# Tuning an antibody Fv against an HTH domain antitoxin

The target, an HTH domain antitoxin from the Terrabacteria group (possibly one domain of it): MEYKTKITIPEDIVLSLRTSDEDIVKDMKQTLAVKYYKERKLSLGQCAELAEMPKEDFIKLLSSNEISIFNFEDDEELLEDIRNA

The starting Fv: VH: EVQLQESGPSLVKPSQTLSLTCSVTGDSITRAHWSWIRKFPGNKLEYMGYIKYDGSTEYHPSLKSRISITRDTSKNQHYLQLSSVTTEDTATYYCANHQGAYWGEGTLVTVSA VL: DIVLTQSPATLSVTPGDSVSLSCRASQSVKILVHWYQQKSHESPRLLIKYAFIRMSGIPSRFSGSGSGTDFTLSINSVETEDFGMYFCQQLGDDISTFGGGTKLEIK

Co-folded model of the target and the binder:
Amino acid sequence: MEYKTKITIPEDIVLSLRTSDEDIVKDMKQTLAVKYYKERKLSLGQCAELAEMPKEDFIKLLSSNEISIFNFEDDEELLEDIRNA
Amino acid sequence: EVQLQESGPSLVKPSQTLSLTCSVTGDSITRAHWSWIRKFPGNKLEYMGYIKYDGSTEYHPSLKSRISITRDTSKNQHYLQLSSVTTEDTATYYCANHQGAYWGEGTLVTVSA
Amino acid sequence: DIVLTQSPATLSVTPGDSVSLSCRASQSVKILVHWYQQKSHESPRLLIKYAFIRMSGIPSRFSGSGSGTDFTLSINSVETEDFGMYFCQQLGDDISTFGGGTKLEIK
């Protein structure tokens, strides 16, 4: 089951981004996934799913945003997720 | 458990196209990225390129003019084609997942007149 | 592409010695480096993901360290089964590359 919603953005802001509507939504999902990972609200797998990418790509995205994947070194579930990514 | 197996001819003549198949079992190739790597005589590894979960590809710049990686998701296979081969393309060819946890056994391809 | 320089090219040791293998990147790859072992007639075996994370089934005498451009694989008390080739791989760029390898051999 999927939840759907609508977001309204001023046209002049959208035009300033010089990108497609599809790319804007993609960027929103990726940004939100990174935020929820940092806040420990979602697992690595849930964040990758929200960002619509494999776990390995999401780990690379975290690295690009200067976020350590080792924030939870004592978290055995996270370590196993990374090993299996 | 994921398993990979390379298949294709072991002998190719110069100027021909080298064609290899990687058969994947234990997971769908649409869930990960899949690599081709070769090992030259002298124990040097070269990363050739990969096909991503969505079918897009990235290739090593030195091979870009000669390489093609494709897939058939219904057969759960991906393919390497390397055109205009020379004896310098003699190597053991491996397929692997992009993360490097699973490798095929490798197949030696000799390019000889 | 990002060049990985492994040193030394060959490392001759007696079982029981502790060793460090170096991998240096031409530009920062952050922590996006994997380490592999390859013995004769075998496929590469993934030892370490992301500079530090030892894979399941890899003995604890193997450890990885480093970030940015300088990476190290350490083997505490080398065992006879450890002899072979070792490769680093960067995954920080759009296309991956391997280092030239270090041969670990018996003295």

Binder residues carry H: or L: for the heavy or light chain, target residues have no prefix, and numbering is sequential along each chain. All structures and binding outcomes here are computational predictions from modelled complexes, not measurements.

The site spans helices and loops. In the starting model, H:His33, H:His98 and H:Gln99 hydrogen bond to the acidic pair Glu56 and Asp57, while H:Tyr53 rests on Pro54. CDR-L2 covers a hydrophobic patch of Ile59, Phe70, Leu79 and Ile82 and reaches Arg83. CDR-L1 lies against Ser63, and the CDR-L3 backbone bonds to Lys60.

## CDR-H2, the light-chain framework and CDR-L1

If H:Tyr53Phe is made, binding is likely to be poorer than for the starting Fv, our initial working design. The tyrosine in CDR-H2 packs on Pro54, whereas the phenylalanine lies against Glu73 and Glu76 in a shifted pose. Only a hydroxyl is removed, and since it has no modelled hydrogen bond to the target, the contacts don't explain the shift.

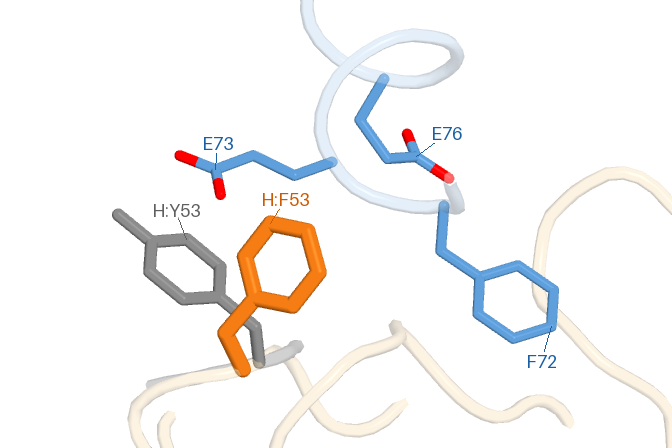
H:Tyr53Phe near Phe72, Glu73 and Glu76, with the old binder laid onto the new pose, the old side chain gray, the new one orange and target residues blue. Only one of the repeated predictions is pictured each time, with dashes for its possible hydrogen bonds; the text follows the consensus of the predictions, so the two can differ.

In this model, L:Lys49His appears to leave the binder far worse at binding. This framework lysine packs on Arg83 and hydrogen bonds to the backbone of Ile82 and Arg83. Histidine, shorter and mostly uncharged, makes no lasting contact, probably because it cannot reach those carbonyls. The pose shifts, also costing the bonds from H:Gln99 to Glu56 and L:Arg54 to Arg83, and the packing of L:Phe52 on Phe70.

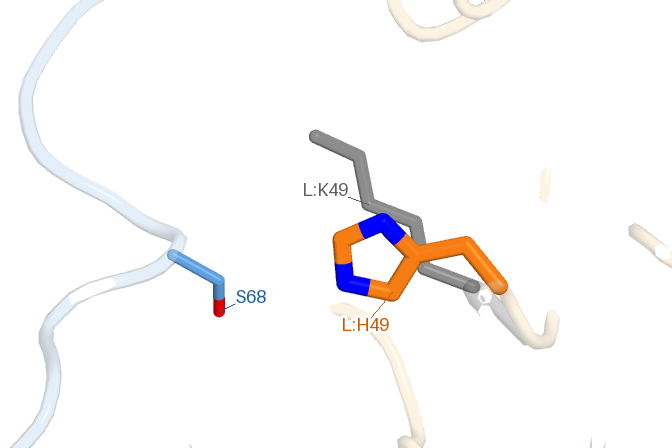
L:Lys49His with Ser68, the old binder laid onto the new pose.

When L:Leu32Trp is applied, predicted binding stays about the same. Leucine in CDR-L1 touches Ser63, and the larger indole covers Lys60 too. L:Lys49 picks up Ile82 and L:Phe52 picks up Ile69, but L:Lys30 leaves Ser63, L:Tyr50 leaves Ile59 and L:Asp93 loses its backbone bond to Lys60. Gains and losses seem to cancel, so leucine stays.

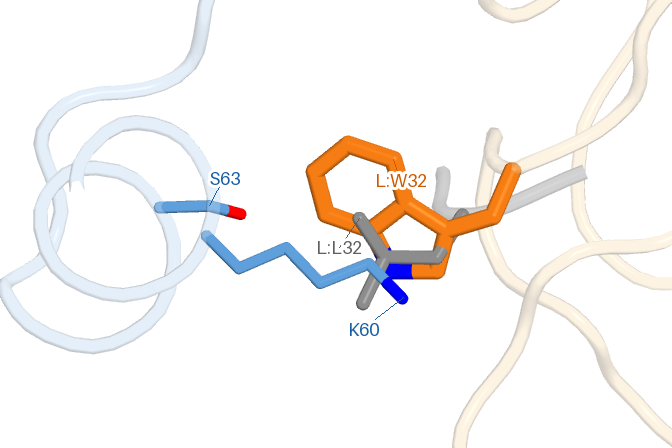
L:Leu32Trp beside Lys60 and Ser63.

The trial of H:Tyr53Lys against the working design comes out worse in predicted binding. A positive charge might seem to suit such an acidic target, but the Fv adopts a different pose in which the lysine only grazes Glu73. The ring's packing on Pro54 is gone, with little to replace it.

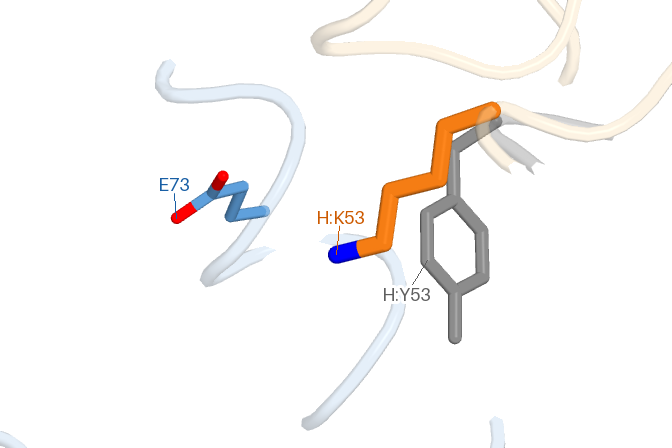
H:Tyr53Lys with Glu73, the old binder laid onto the new pose.

With H:Tyr53Met, the binder's predicted hold loosens. Methionine packs on Glu73 instead of Pro54, and the shifted pose loses the H:Gln99 bond to Glu56, the L:Leu91 bond to Lys60 and the L:Met55 contact with Arg83. Aromatic, charged and flexible hydrophobic replacements all abandon Pro54, suggesting that tyrosine specifically helps seat the Fv. The working design is still the starting one.

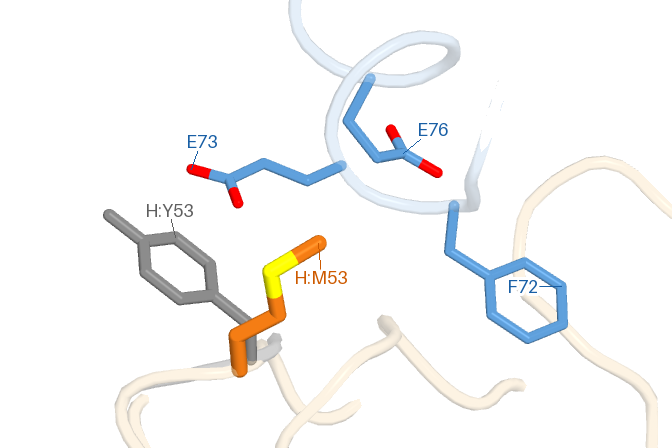
H:Tyr53Met near Phe72, Glu73 and Glu76, the old binder laid onto the new pose.

## The hydrophobic patch and Lys60

If L:Ile53Leu is made, binding is likely to be better. Isoleucine in CDR-L2 packs on Phe70, Leu79 and Ile82, and leucine keeps all of these while adding Arg83. The side chain is just as hydrophobic but branches farther from the backbone, which plausibly fits this surface more closely. The change joins the working design.

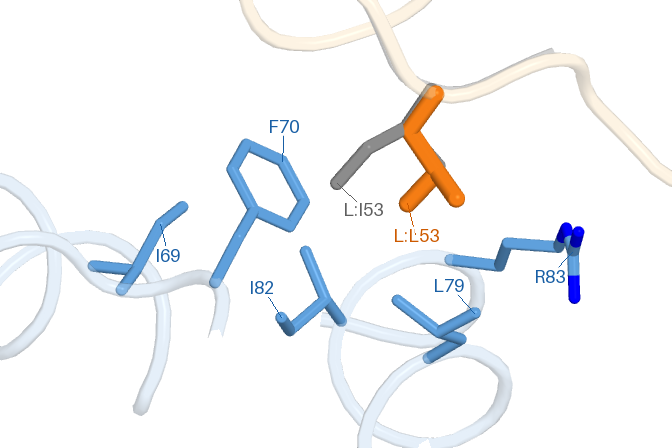
L:Ile53Leu among Ile69, Phe70, Leu79, Ile82 and Arg83.

In this model, L:Tyr50Arg/L:Phe52Met/L:Gly92Leu appears to make binding far worse. In the working design, L:Tyr50 packs on Ile59, Ile69, Phe70 and Ile82, L:Phe52 on Phe70, and L:Gly92 in CDR-L3 just brushes Lys60. The variant has no reliable pose to inspect. Putting a charge into the hydrophobic patch is a reasonable suspect, but the changes can't be separated, and all are dropped.

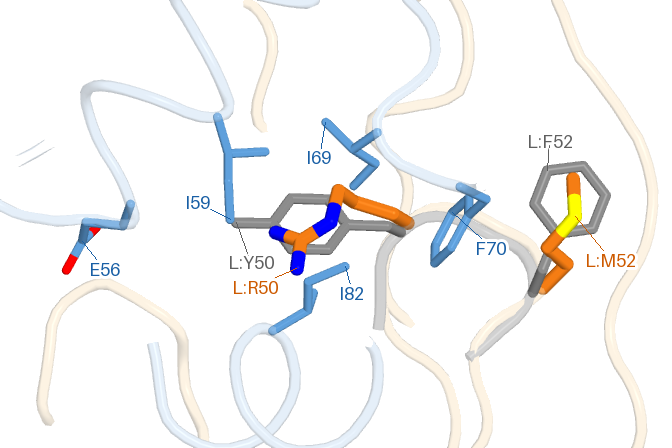
L:Tyr50Arg and L:Phe52Met laid onto the earlier design's pose, with Glu56, Ile59, Ile69, Phe70 and Ile82.

When L:Asp93Asn is applied, predicted binding remains essentially unchanged. Both residues bond to Lys60 through their backbone, which probably explains why removing the negative charge matters so little, even beside a lysine. The working design keeps aspartate.

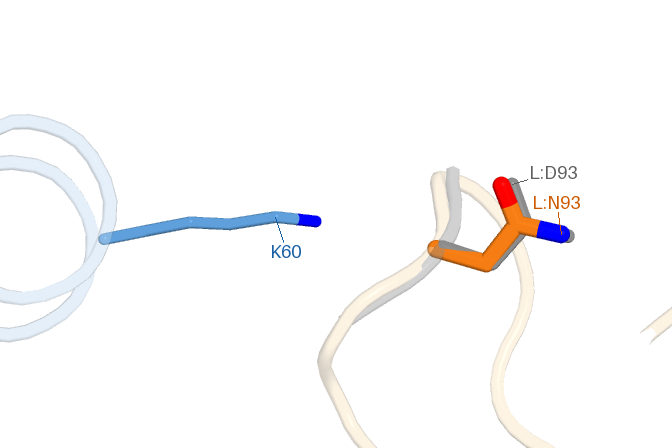
L:Asp93Asn beside Lys60.

Compared with the working design, L:Leu32Glu/L:Tyr50Trp/L:Met55Asn is predicted to bind far worse. The original residues pack on Ser63, the hydrophobic patch and Arg83, respectively, and the variant cannot be placed with confidence. Making nonpolar side chains polar while enlarging the central ring could disturb the whole light-chain face, though no single change can be blamed. None is kept.

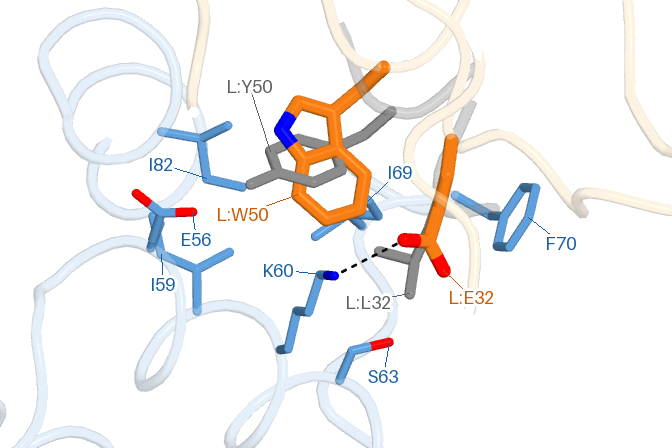
L:Tyr50Trp and L:Leu32Glu with Glu56, Ile59, Lys60, Ser63, Ile69, Phe70 and Ile82.

## The target's acidic residues

With H:His33Lys, the modelled hold on the target loosens greatly. Histidine in CDR-H1 packs on Glu56 and Asp57 and hydrogen bonds to Asp57. Lysine instead forms a salt bridge with Glu76 in a different pose. The compact ring presumably fits the acidic pair in a way that a long, flexible cation does not, so histidine stays.

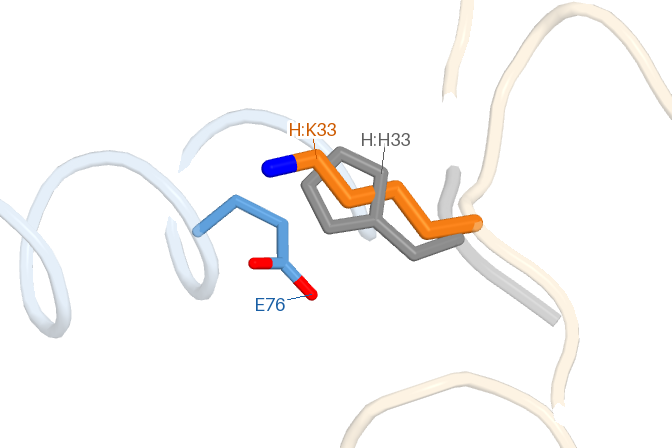
H:His33Lys with Glu76, the old binder laid onto the new pose.

If L:Phe52Arg is made, binding is likely to improve. Like phenylalanine, arginine packs on Phe70, but it also forms a salt bridge with Glu73. Elsewhere, L:Lys49 gains a bond to the Ala85 backbone and L:Ile31 loses touch with Phe70. Arginine seems suited to this border between hydrophobic and acidic surface because it adds a charge pair while preserving the packing. It enters the working design alongside L:Leu53.

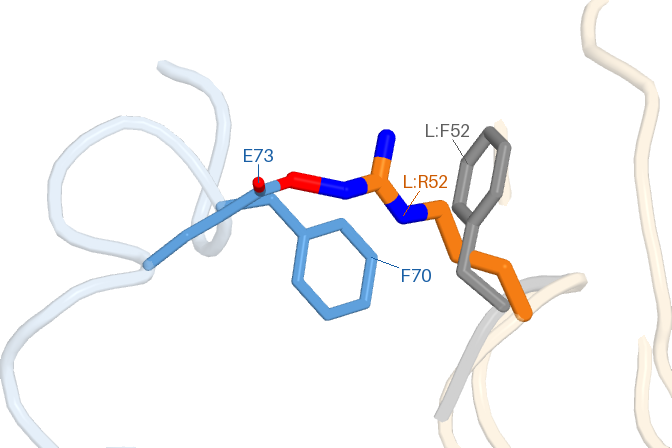
L:Phe52Arg beside Phe70 and Glu73.

## CDR-L1, CDR-L2 and their neighbours

In this model, L:Ile31Val/L:Leu32Phe/L:Arg54Gln appears to leave the binder better at binding. The smaller L:Val31 gives up isoleucine's contact with Ile69, while L:Phe32 extends from Ser63 onto Ile59 and Lys60. L:Gln54 keeps the backbone bond to Arg83 and removes a positive charge near it. L:Lys30 trades a salt bridge with Glu66 for a hydrogen bond to Ser63, and L:Asp93 loses its bond to Lys60.

Phenylalanine may fit where the bulkier tryptophan only broke even, but this trial doesn't isolate its contribution. All three changes are carried forward.

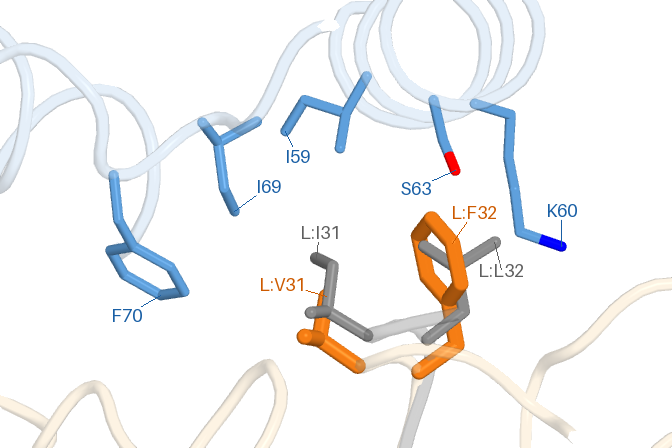
L:Leu32Phe and L:Ile31Val with Ile59, Lys60, Ser63, Ile69 and Phe70.

When H:Tyr53Lys/L:Arg52Phe/L:Gly92Asn is applied, binding is expected to weaken sharply. No dependable pose emerges. The changes remove the tyrosine on Pro54, the arginine paired with Glu73 and the glycine at the fringe of Lys60. Lysine at H:53 and phenylalanine at L:52 were each the poorer option in earlier single-change comparisons, so both probably contribute, while the asparagine's effect is unknown. The set is discarded.

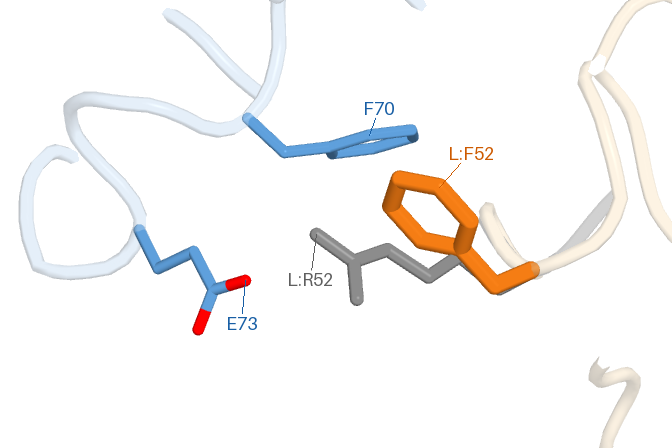
L:Arg52Phe laid onto the earlier design's pose, with Phe70 and Glu73.

For L:Tyr50Trp/L:Leu53His/L:Asp93Ser, the prediction is far worse binding than the working design. Tryptophan keeps Ile59, Ile69 and Ile82 but exchanges Phe70 for Ala85. Histidine retains Phe70 and Ile82 but loses Leu79 and Arg83, and serine, like aspartate, hardly meets Lys60. L:Val31 gains Phe70, while L:Phe32 loses Ile59 and L:Ser56 loses a hydrogen bond to Glu80. A poorer fit over the hydrophobic patch seems the likeliest cause, although the blame can't be divided. The working design stands.

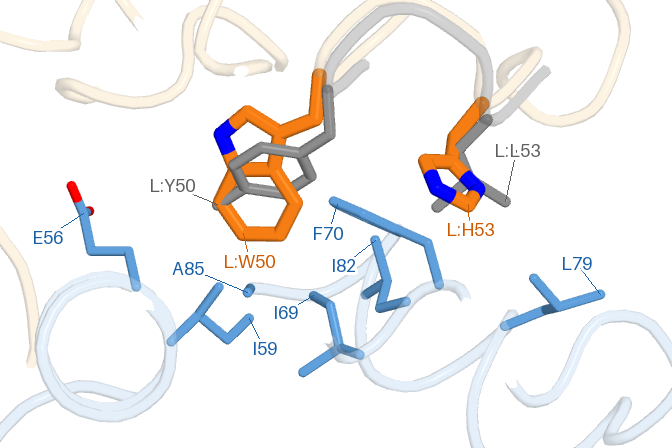
L:Tyr50Trp and L:Leu53His with Glu56, Ile59, Ile69, Phe70, Leu79, Ile82 and Ala85.

With L:Lys30His/L:Phe32Ser/L:Met55Glu, the predicted hold becomes far looser. The replaced residues supply the hydrogen bond to Ser63, the ring over Ile59, Lys60 and Ser63, and packing on Arg83. The model finds no trustworthy pose, so there is no evidence that the glutamate pairs with Arg83. Lost nonpolar surface is a plausible explanation, and these changes are not kept.

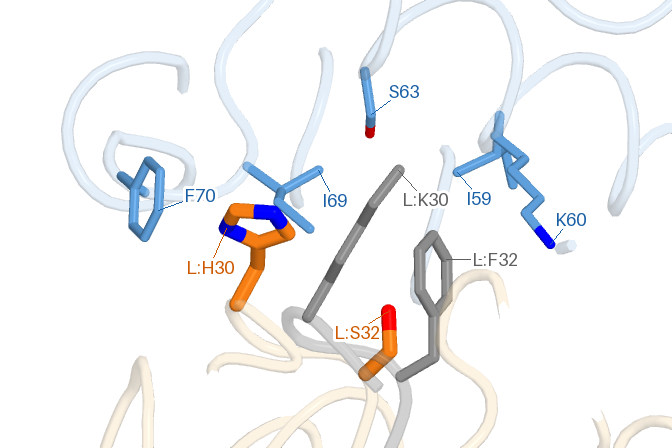
L:Phe32Ser and L:Lys30His with Ile59, Lys60, Ser63, Ile69 and Phe70.

## The whole interface

The best design overall carries L:Ile31Val/L:Leu32Phe/L:Phe52Arg/L:Ile53Leu/L:Arg54Gln with an unchanged heavy chain. It is predicted to bind far better than the start, with a confidently modelled interface.

Its sequence: VH: EVQLQESGPSLVKPSQTLSLTCSVTGDSITRAHWSWIRKFPGNKLEYMGYIKYDGSTEYHPSLKSRISITRDTSKNQHYLQLSSVTTEDTATYYCANHQGAYWGEGTLVTVSA VL: DIVLTQSPATLSVTPGDSVSLSCRASQSVKVFVHWYQQKSHESPRLLIKYARLQMSGIPSRFSGSGSGTDFTLSINSVETEDFGMYFCQQLGDDISTFGGGTKLEIK

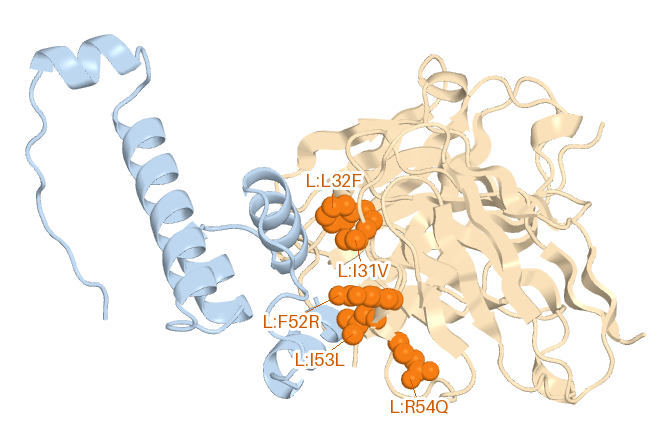
The whole final complex, with the target pale blue, the binder pale orange and side chains that differ from the start as orange spheres.

The predictions favor close nonpolar packing on the target's hydrophobic patch, with tyrosine at L:50 and leucine at L:53. At its border they favor arginine at L:52, which covers Phe70 and reaches Glu73, and lysine at L:49 for the backbone of Ile82 and Arg83. Phenylalanine at L:32 and methionine at L:55 extend the packing, though the support for them comes from combined changes. L:54 and L:91 bond through their backbones, and L:93 tolerates aspartate or asparagine.

On the heavy chain, the models favor histidine at H:33 against Glu56 and Asp57 and tyrosine at H:53 on Pro54. H:His98 and H:Gln99 also bond to Glu56, but are never varied.

Avoid adding lysine at H:33 or H:53 just because the target is acidic, since both move the Fv in the models. Be wary, too, of replacing L:Tyr50 or making L:32, L:53 or L:55 polar, as every combination that does so is predicted to bind far worse. Here, a new charge appears to help when it reaches a partner while the existing packing stays in place.